Mutating a minibinder against the DUF4825 domain-containing protein of Filifactor alocis

Target, the DUF4825 domain-containing protein from Filifactor alocis: MKYLRQRIYCVSMILMALIYFAGCNRTEISELQEDDALTQYHTEYVGDSTKVIQITSKQSYPPGYSYDHIAIESKEEPYGLTVYLTVEGADDDSKKKLKENANVTFELIGNLESIKYIDARTAEEIASFTRES

Starting minibinder: SEAELRARLEAAFDFDFFFDKTLLKQGLTPETVTDAQLRAMAEKALQDIRQGMSMNPAVQARAREIILERLREVKREALAAQ

This is the structural model for those sequences.
């Protein structure tokens, strides 16, 4: 029991130290643009579900779209992500602006190769993107 | 349905990754993680999945049990691979 508690403290201290260094400036930075505010959730892995959910759920989507949920394709490459959106009166200009959301998501998730946006109610694809040309 | 909920939960969340990362952060192994700890992990995963999405209490309770069973399976698979 004592040695187990000691190992837990060691791992926790290492993780806390890493978080502490990465997080020290966060408490003093109160003015962030959306992209900068999401940088804290950067991950190399689409399978890092806690961070991937934060990245997708906290983005501002174009008028007429709102976050509903995601599906992650992390079993085989190329890795993909589906973002389900509630659609309330979105137009063609709003659909085009989803490219900006996709680009932010690609920046923050290192191994992600494709994103689909799907209407959560109808299951119809709204848009899809691959990591840059 | 129960099958649809299971599929949706498994699609929304990589439980293998979550299991491994959580155990590493807590200094645990598949041999040492307890069922009570798996229950706590299932609650955390459910809260992450629910972000931005509402669920009624009955669906939440069912989802929690499905996630817990999936984490028990991940533990069993990790033990079998050793």
């Amino acid at each position: 029991m004592k040695y187990l508690r000691q190992r837990i403290y060691c791992v926790s201290m290492i993780l806390m130290a890493l978080i502490y260094f990465a997080g020290c400036n966060r408490t003093e930075i109160s003015e962030l643009q959306e992209d900068d505010a999401l940088t804290q959730y950067h991950t190399e892995y689409v399978g890092d579900s806690t961070k991937v959910i934060q990245i997708t759920s906290k983005q501002s989507y174009p008028p007429g779209y709102s976050y509903d949920h995601i599906a992650i394709e992390s079993k085989e490459e190329p890795y993909g992500l589906t973002v389900y959106l509630t659609v309330e009166g979105a137009d063609d200009d709003s659909k085009k602006k989803l490219k900006e959301n996709a680009n932010v998501t690609f920046e923050l998730i290192g191994n992600l190769e494709s994103i689909k946006y799907i209407d959560a109610r109808t299951a119809e694809e709204i848009a899809s993107f691959t990591r840059e040309s | 349905s129960e099958a649809e909920l299971r599929a949706r939960l498994e699609a929304a969340f990589d439980f293998d990754f979550f299991f491994d990362k959580t155990l590493l952060k807590q200094g645990l192994t598949p041999e040492t993680v307890t069922d009570a700890q798996l229950r706590a992990m299932a609650e955390k995963a459910l809260q992450d999945i629910r972000q931005g999405m509402s669920m009624n209490p009955a669906v939440q309770a069912r989802a929690r049990e499905i996630i817990l069973e999936r984490l028990r399976e991940v533990k069993r698979e990790a033990l079998a691979a050793q």

All structures and binding effects described here were computed, and only experiments could confirm them.

1. The first mutation was A11S, in helix 1 of the binder, where Ala11 lay against target Ala71 and hydrogen-bonded to target Ile72, backbone to backbone. It was predicted to stabilize the complex and became the baseline. Serine kept both interactions and added none, so the contacts did not explain the gain.

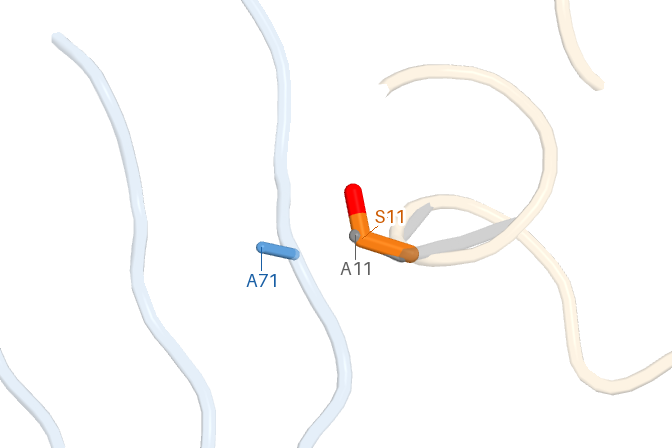
A11S beside target Ala71, with the old side chain in gray, the new one in orange and target residues in blue. Each close-up shows one of several predicted models, with close polar atoms joined by dashes; the text follows the consensus of the predictions, so the two can differ.

2. Next came R8L/D14A. Binder Arg8, in helix 1, only grazed target His69, while Asp14, in the following loop, rested on target Gly47 and hydrogen-bonded to Ser74 and, through backbone, to Ser49. The pair was predicted to destabilize the complex. The binder shifted, Leu8 still grazed His69, and Ala14 lost the Ser74 bond, a plausible cost of removing the carboxylate.

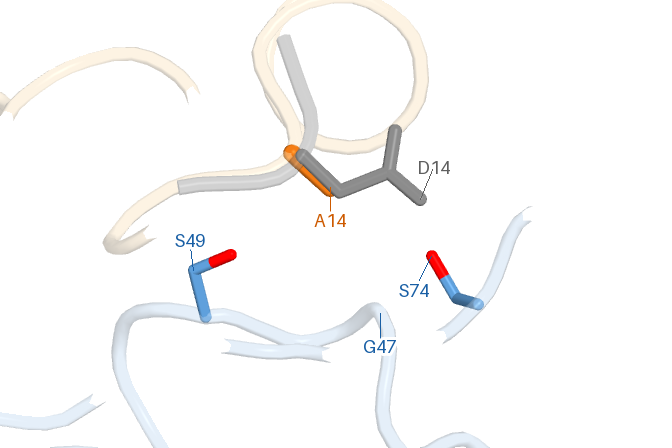
D14A with target Gly47, Ser49 and Ser74.

3. S11M/F13L/D14G changed binder Ser11, on target Ala71 and Ile72, together with Asp14 and its loop neighbor Phe13, which packed against target Ser49 and Ile53. Strong destabilization was predicted, and the variant could not be placed reliably on the target. Altering so much of one short contact segment probably removed its fit, though no single mutation could be blamed.

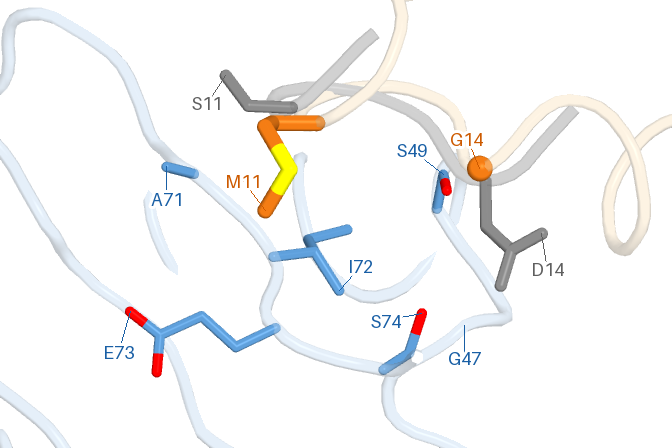
S11M and D14G, overlaid on the earlier pose, with target Gly47, Ser49, Ala71, Ile72, Glu73 and Ser74.

4. Q51P replaced a glutamine in binder helix 3 that hydrogen-bonded to target Gln54. The predicted stability of the complex was essentially unchanged, and the baseline stayed. Proline gave up the bond and merely brushed target Ile53, Ser57 and Tyr67, suggesting that the bond contributed little.

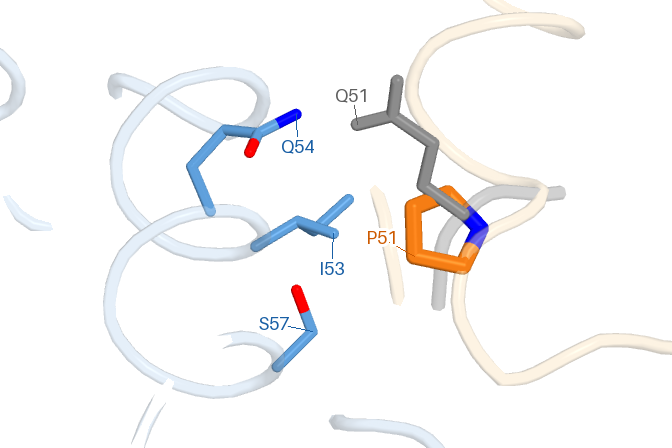
Q51P with target Ile53, Gln54 and Ser57.

5. A58S fell in binder helix 4, at an alanine with no persistent target contact. It was predicted neither to stabilize nor to destabilize the complex appreciably, and was not kept. The pose moved, but serine also stayed clear of the target, consistent with a neutral result.

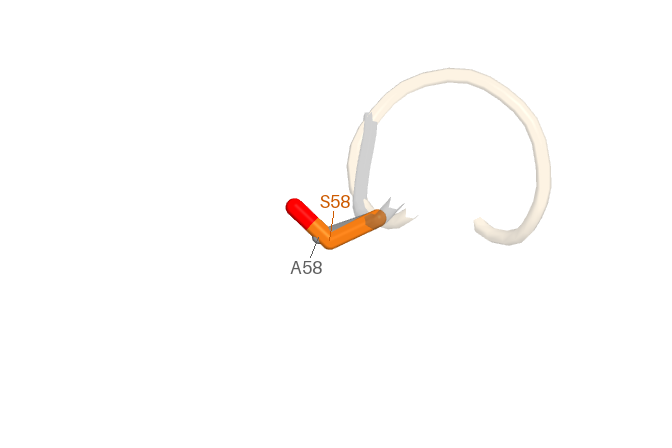
A58S, with no target residue near enough to be drawn.

6. D14E/Q51M lengthened the binder aspartate that met target Gly47, Ser49 and Ser74, and replaced the glutamine bonded to target Gln54. Together they were predicted to destabilize the complex. Glu14 retained the aspartate's interactions and reached target Ile72, while Met51 traded the hydrogen bond for packing on Ile53 and Ser57. Since losing that bond had been harmless in step 4, the longer acid may have fitted less comfortably, but the contacts left this open.

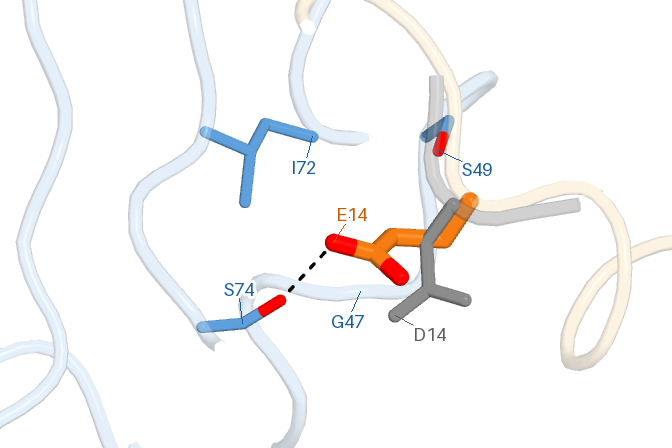
D14E with target Gly47, Ser49, Ile72 and Ser74.

7. F13I/F17L exchanged two binder rings for aliphatic side chains. Phe13 sat on target Ser49 and Ile53, and Phe17, in helix 2, covered target Tyr45, Gly47 and Asp48. The prediction was severe destabilization, with no dependable binding pose. Hydrophobicity alone was apparently insufficient, perhaps because branched side chains could not reproduce the broad, flat faces of the rings.

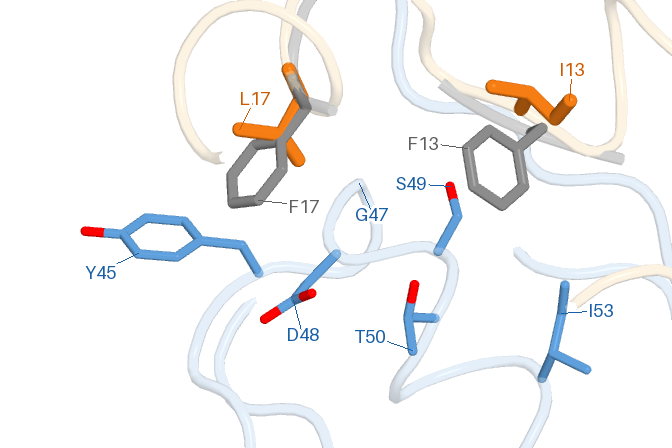
F13I and F17L, overlaid on the earlier pose, with target Tyr45, Gly47, Asp48, Ser49, Thr50 and Ile53.

8. In E2D/F13Y/L71F, only binder Phe13 had a steady footing on the target, at Ser49 and Ile53; Glu2 was in helix 1 and Leu71 in helix 4. The combination was predicted to stabilize the complex, and all three mutations entered the baseline. In a shifted pose, Tyr13 preserved the ring's packing and added a hydrogen bond to target Thr50. That bond may have helped, but Asp2 and Phe71, though off the interface, could have acted through the binder's fold.

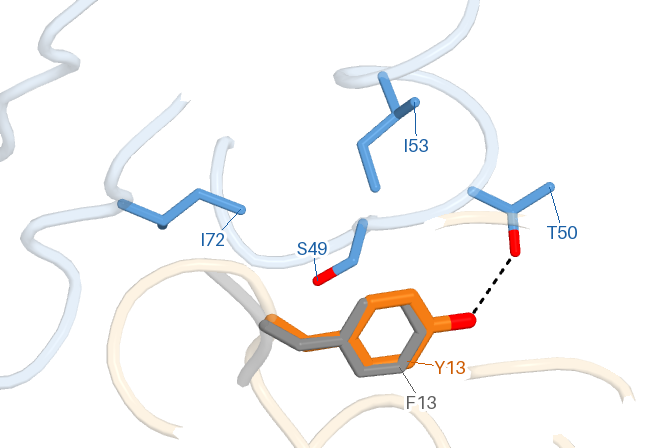
F13Y, with the old binder overlaid on the new pose, beside target Ser49, Thr50, Ile53 and Ile72.

9. D14N/L79N put amides in place of binder Asp14, the partner of target Gly47, Ser49 and Ser74, and Leu79, a helix 4 residue away from the target. This was predicted to destabilize the complex greatly. Asn14 held on to Gly47 and Ser49 but not Ser74, and Asn79 made no lasting contact. Asparagine is about the size of aspartate, so the missing charge was a likely factor, although L79N may have contributed.

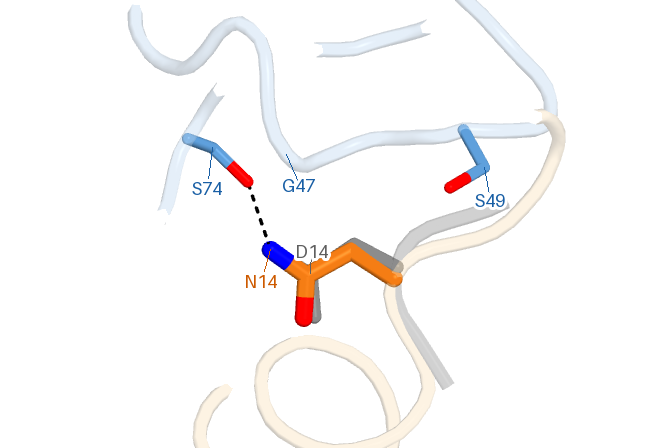
D14N with target Gly47, Ser49 and Ser74.

10. S11M/D14S/Q82V altered binder Ser11, now held only by its backbone bond to target Ile72, along with Asp14 on Gly47, Ser49 and Ser74, and the noncontacting terminal Gln82. A large predicted destabilization followed. Yet Met11 kept the backbone bond and packed on target Ala71, Ser14 reproduced the aspartate's contacts, and Val82 remained free. Bulk at position 11 or lost charge at 14 might have mattered, but the contacts showed no defect.

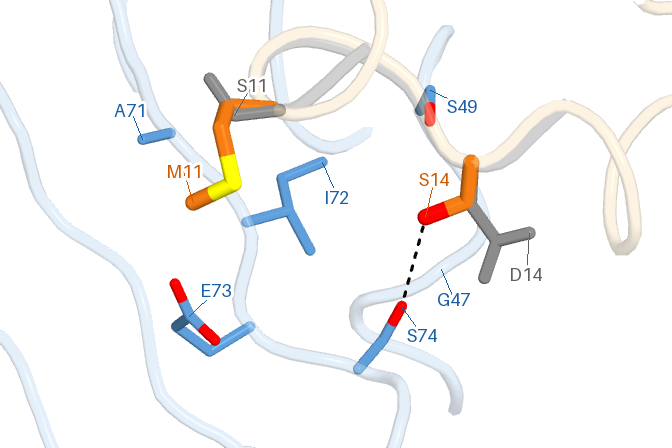
S11M and D14S with target Gly47, Ser49, Ala71, Ile72, Glu73 and Ser74.

11. F17L/L79D removed the binder ring lying across target Tyr45, Gly47 and Asp48, and made the noncontacting Leu79 acidic. The complex was predicted to be destabilized. Leu17 reached only Gly47, and Asp79 stayed off the target. Binder Lys21 no longer approached the like-charged target Lys51, but any relief seemed to be outweighed, most plausibly by the lost packing.

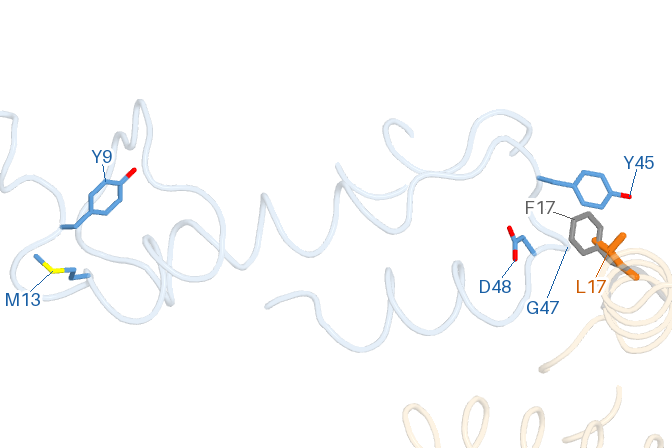
F17L with target Tyr9, Met13, Tyr45, Gly47 and Asp48.

12. A12L/Q51R enlarged binder Ala12, which lightly touched target Ile53, Ile70, Ala71 and Ile72 from helix 1, and Gln51, which in this baseline packed on Ile53 and hydrogen-bonded to Gln54 and Ser57. The pair was predicted to destabilize the complex sharply. The binder moved, leaving Leu12 on Ile70 and Arg51 on Gln54 without the hydrogen bonds. Leucine may have crowded a tight space, or arginine may have been unwelcome near target Lys58.

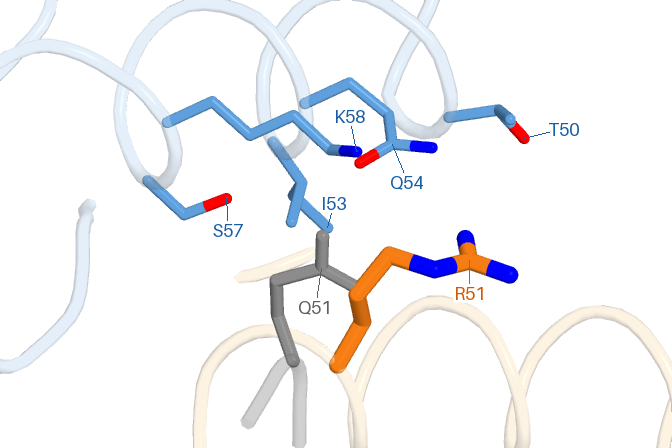
Q51R with target Thr50, Ile53, Gln54, Ser57 and Lys58.

13. Y13F/R50L took the hydroxyl off binder Tyr13, which packed on target Ser49 and Ile53 and bonded to Thr50, and replaced Arg50, a helix 3 residue without steady target contact. The computation pointed to stabilization of the complex, and this became the baseline. Phe13 kept the packing without the Thr50 bond, so the hydroxyl appeared dispensable. Leu50 did not engage the target, and the contacts offered no explanation for the gain.

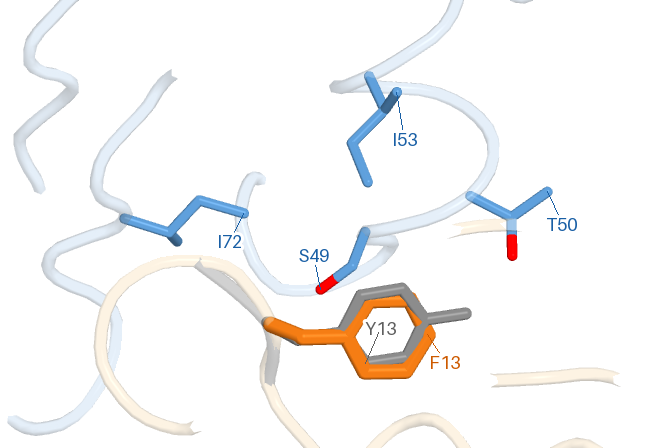
Y13F with target Ser49, Thr50, Ile53 and Ile72.

14. S11W stood alone, at the binder serine whose backbone paired with target Ile72. It was predicted to destabilize the complex substantially. Trp11 kept that bond and packed on target Ala71 and Glu73, and binder Gln51 regained a bond to Gln54. With nothing visibly lost, the cause was uncertain, but a bulky side chain may have strained the close approach to the target's strand.

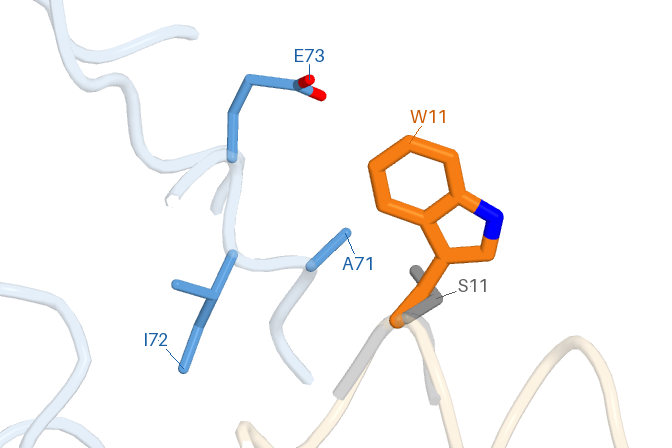
S11W with target Ala71, Ile72 and Glu73.

15. F13Q/F18Y made two binder phenylalanines more polar: Phe13, on target Ser49 and Ile53, and Phe18, which skimmed target Thr50 from helix 2. The predicted effect was a major destabilization. Gln13 packed on and bonded to Ser49 but left Ile53, and Tyr18 only skimmed Ser49 and Thr50. In the shifted pose, binder Asp14 swapped its Ser49 and Ser74 bonds for one to Tyr45, and Asp16 lost its salt bridge to target Lys75. Added packing by binder Arg8 and Ser11 did not compensate, suggesting that the ring at 13 had helped position the whole loop.

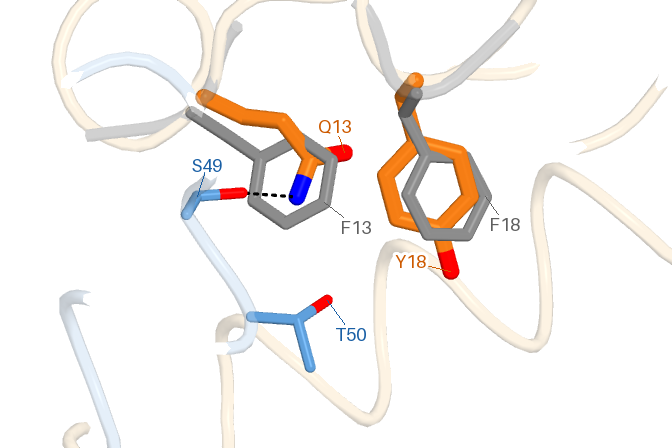
F13Q and F18Y, with the old binder overlaid on the new pose, beside target Ser49 and Thr50.

16. D14Q/F17R changed both binder residues resting on target Gly47: Asp14, also bonded to Ser49 and Ser74, and Phe17, also against Tyr45 and Asp48. They were predicted to destabilize the complex profoundly, and no credible pose emerged. Long, flexible polar side chains were presumably poor substitutes for a compact acid and a flat ring.

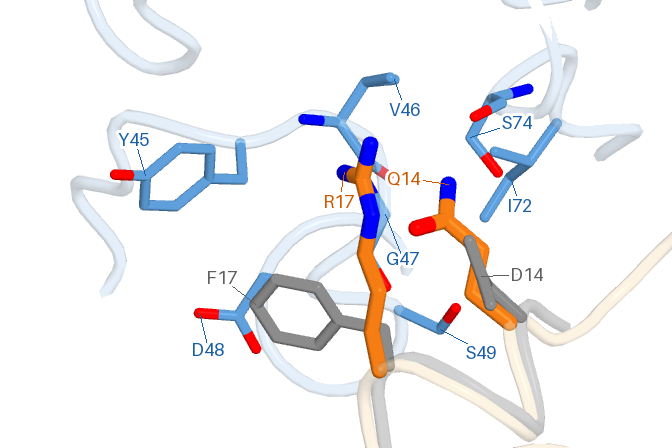
D14Q and F17R, overlaid on the earlier pose, with target Tyr45, Val46, Gly47, Asp48, Ser49, Ile72 and Ser74.

17. F13L/K21R paired a change to the binder ring on target Ser49 and Ile53 with one at Lys21, in helix 2, which formed a salt bridge to target Asp48 close to target Lys51. The complex was predicted to be far less stable. Arg21 reproduced both charge interactions, whereas Leu13 left Ile53 and scarcely reached Ser49. Binder Arg8 and Ser11 picked up packing on target His69 and Ala71, but the missing ring was the likelier influence.

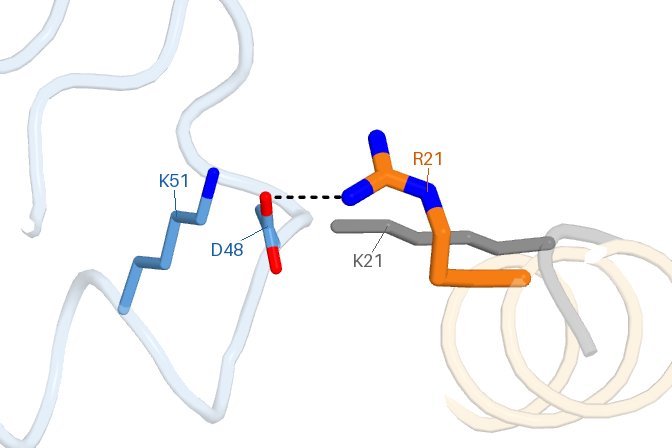
K21R with target Asp48 and Lys51.

18. S11T/F17L added a methyl group to binder Ser11, backbone-bonded to target Ile72, and replaced Phe17 over Tyr45, Gly47 and Asp48. Heavy destabilization of the complex was predicted. Thr11 kept the bond and packed on Ala71, while Leu17 again met only Gly47. Binder Lys21 and Arg70 drew away from the like charges of target Lys51 and Lys75, without rescuing the variant. The drop exceeded that in step 11, hinting that threonine added a cost, although the baselines and accompanying mutations differed.

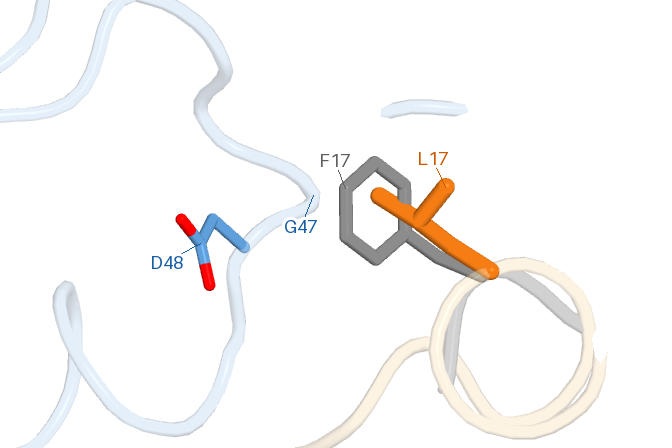
F17L, with the old binder overlaid on the new pose, beside target Gly47 and Asp48.

The best design was the baseline from step 13, carrying E2D/A11S/R50L/L71F relative to the start, with position 13 back to phenylalanine. It was predicted to form a much more stable complex than the starting binder, with a confidently modelled interface.

Final sequence: SDAELRARLESAFDFDFFFDKTLLKQGLTPETVTDAQLRAMAEKALQDILQGMSMNPAVQARAREIILERFREVKREALAAQ

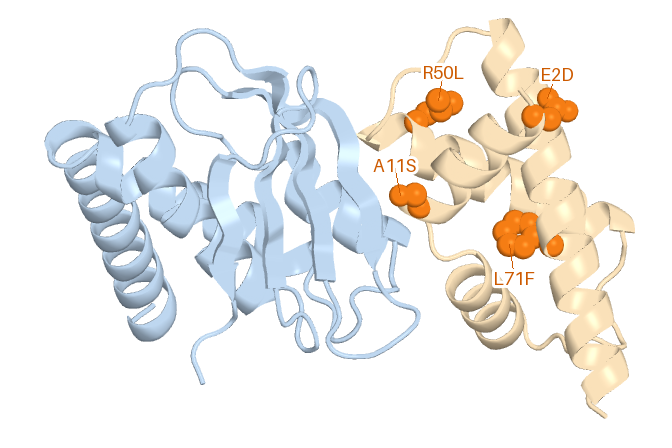
The final complex, with the target in pale blue, the binder in pale orange and side chains that differ from the start as orange spheres.

The predictions favored a binder anchored by the segment from position 11 to 17. Position 11 did best with a small side chain, serine, and its backbone paired with target Ile72. Position 13 wanted an aromatic ring on target Ser49 and Ile53, and position 17 a phenylalanine across Tyr45, Gly47 and Asp48. Between them, aspartate at 14 suited target Gly47, Ser49 and Ser74. Every variant that replaced it fared worse, though each carried other mutations too.

Around this core, the final model had salt bridges from binder Asp16 to target Lys75 and from binder Lys21 to target Asp48, with binder Asp48 bonded to target Thr50 and binder Met53 on target His69. None of these was tested in isolation. Three of the retained mutations made no steady target contact, so the binder's own fold may also have mattered.

The predictions argued against bulk at binder position 11 and possibly 12, against nonaromatic residues at 13 or 17, and against even conservative replacements for Asp14. Extra contacts did not reliably improve predicted binding, and the favored designs all preserved the small residue, the two rings and the aspartate.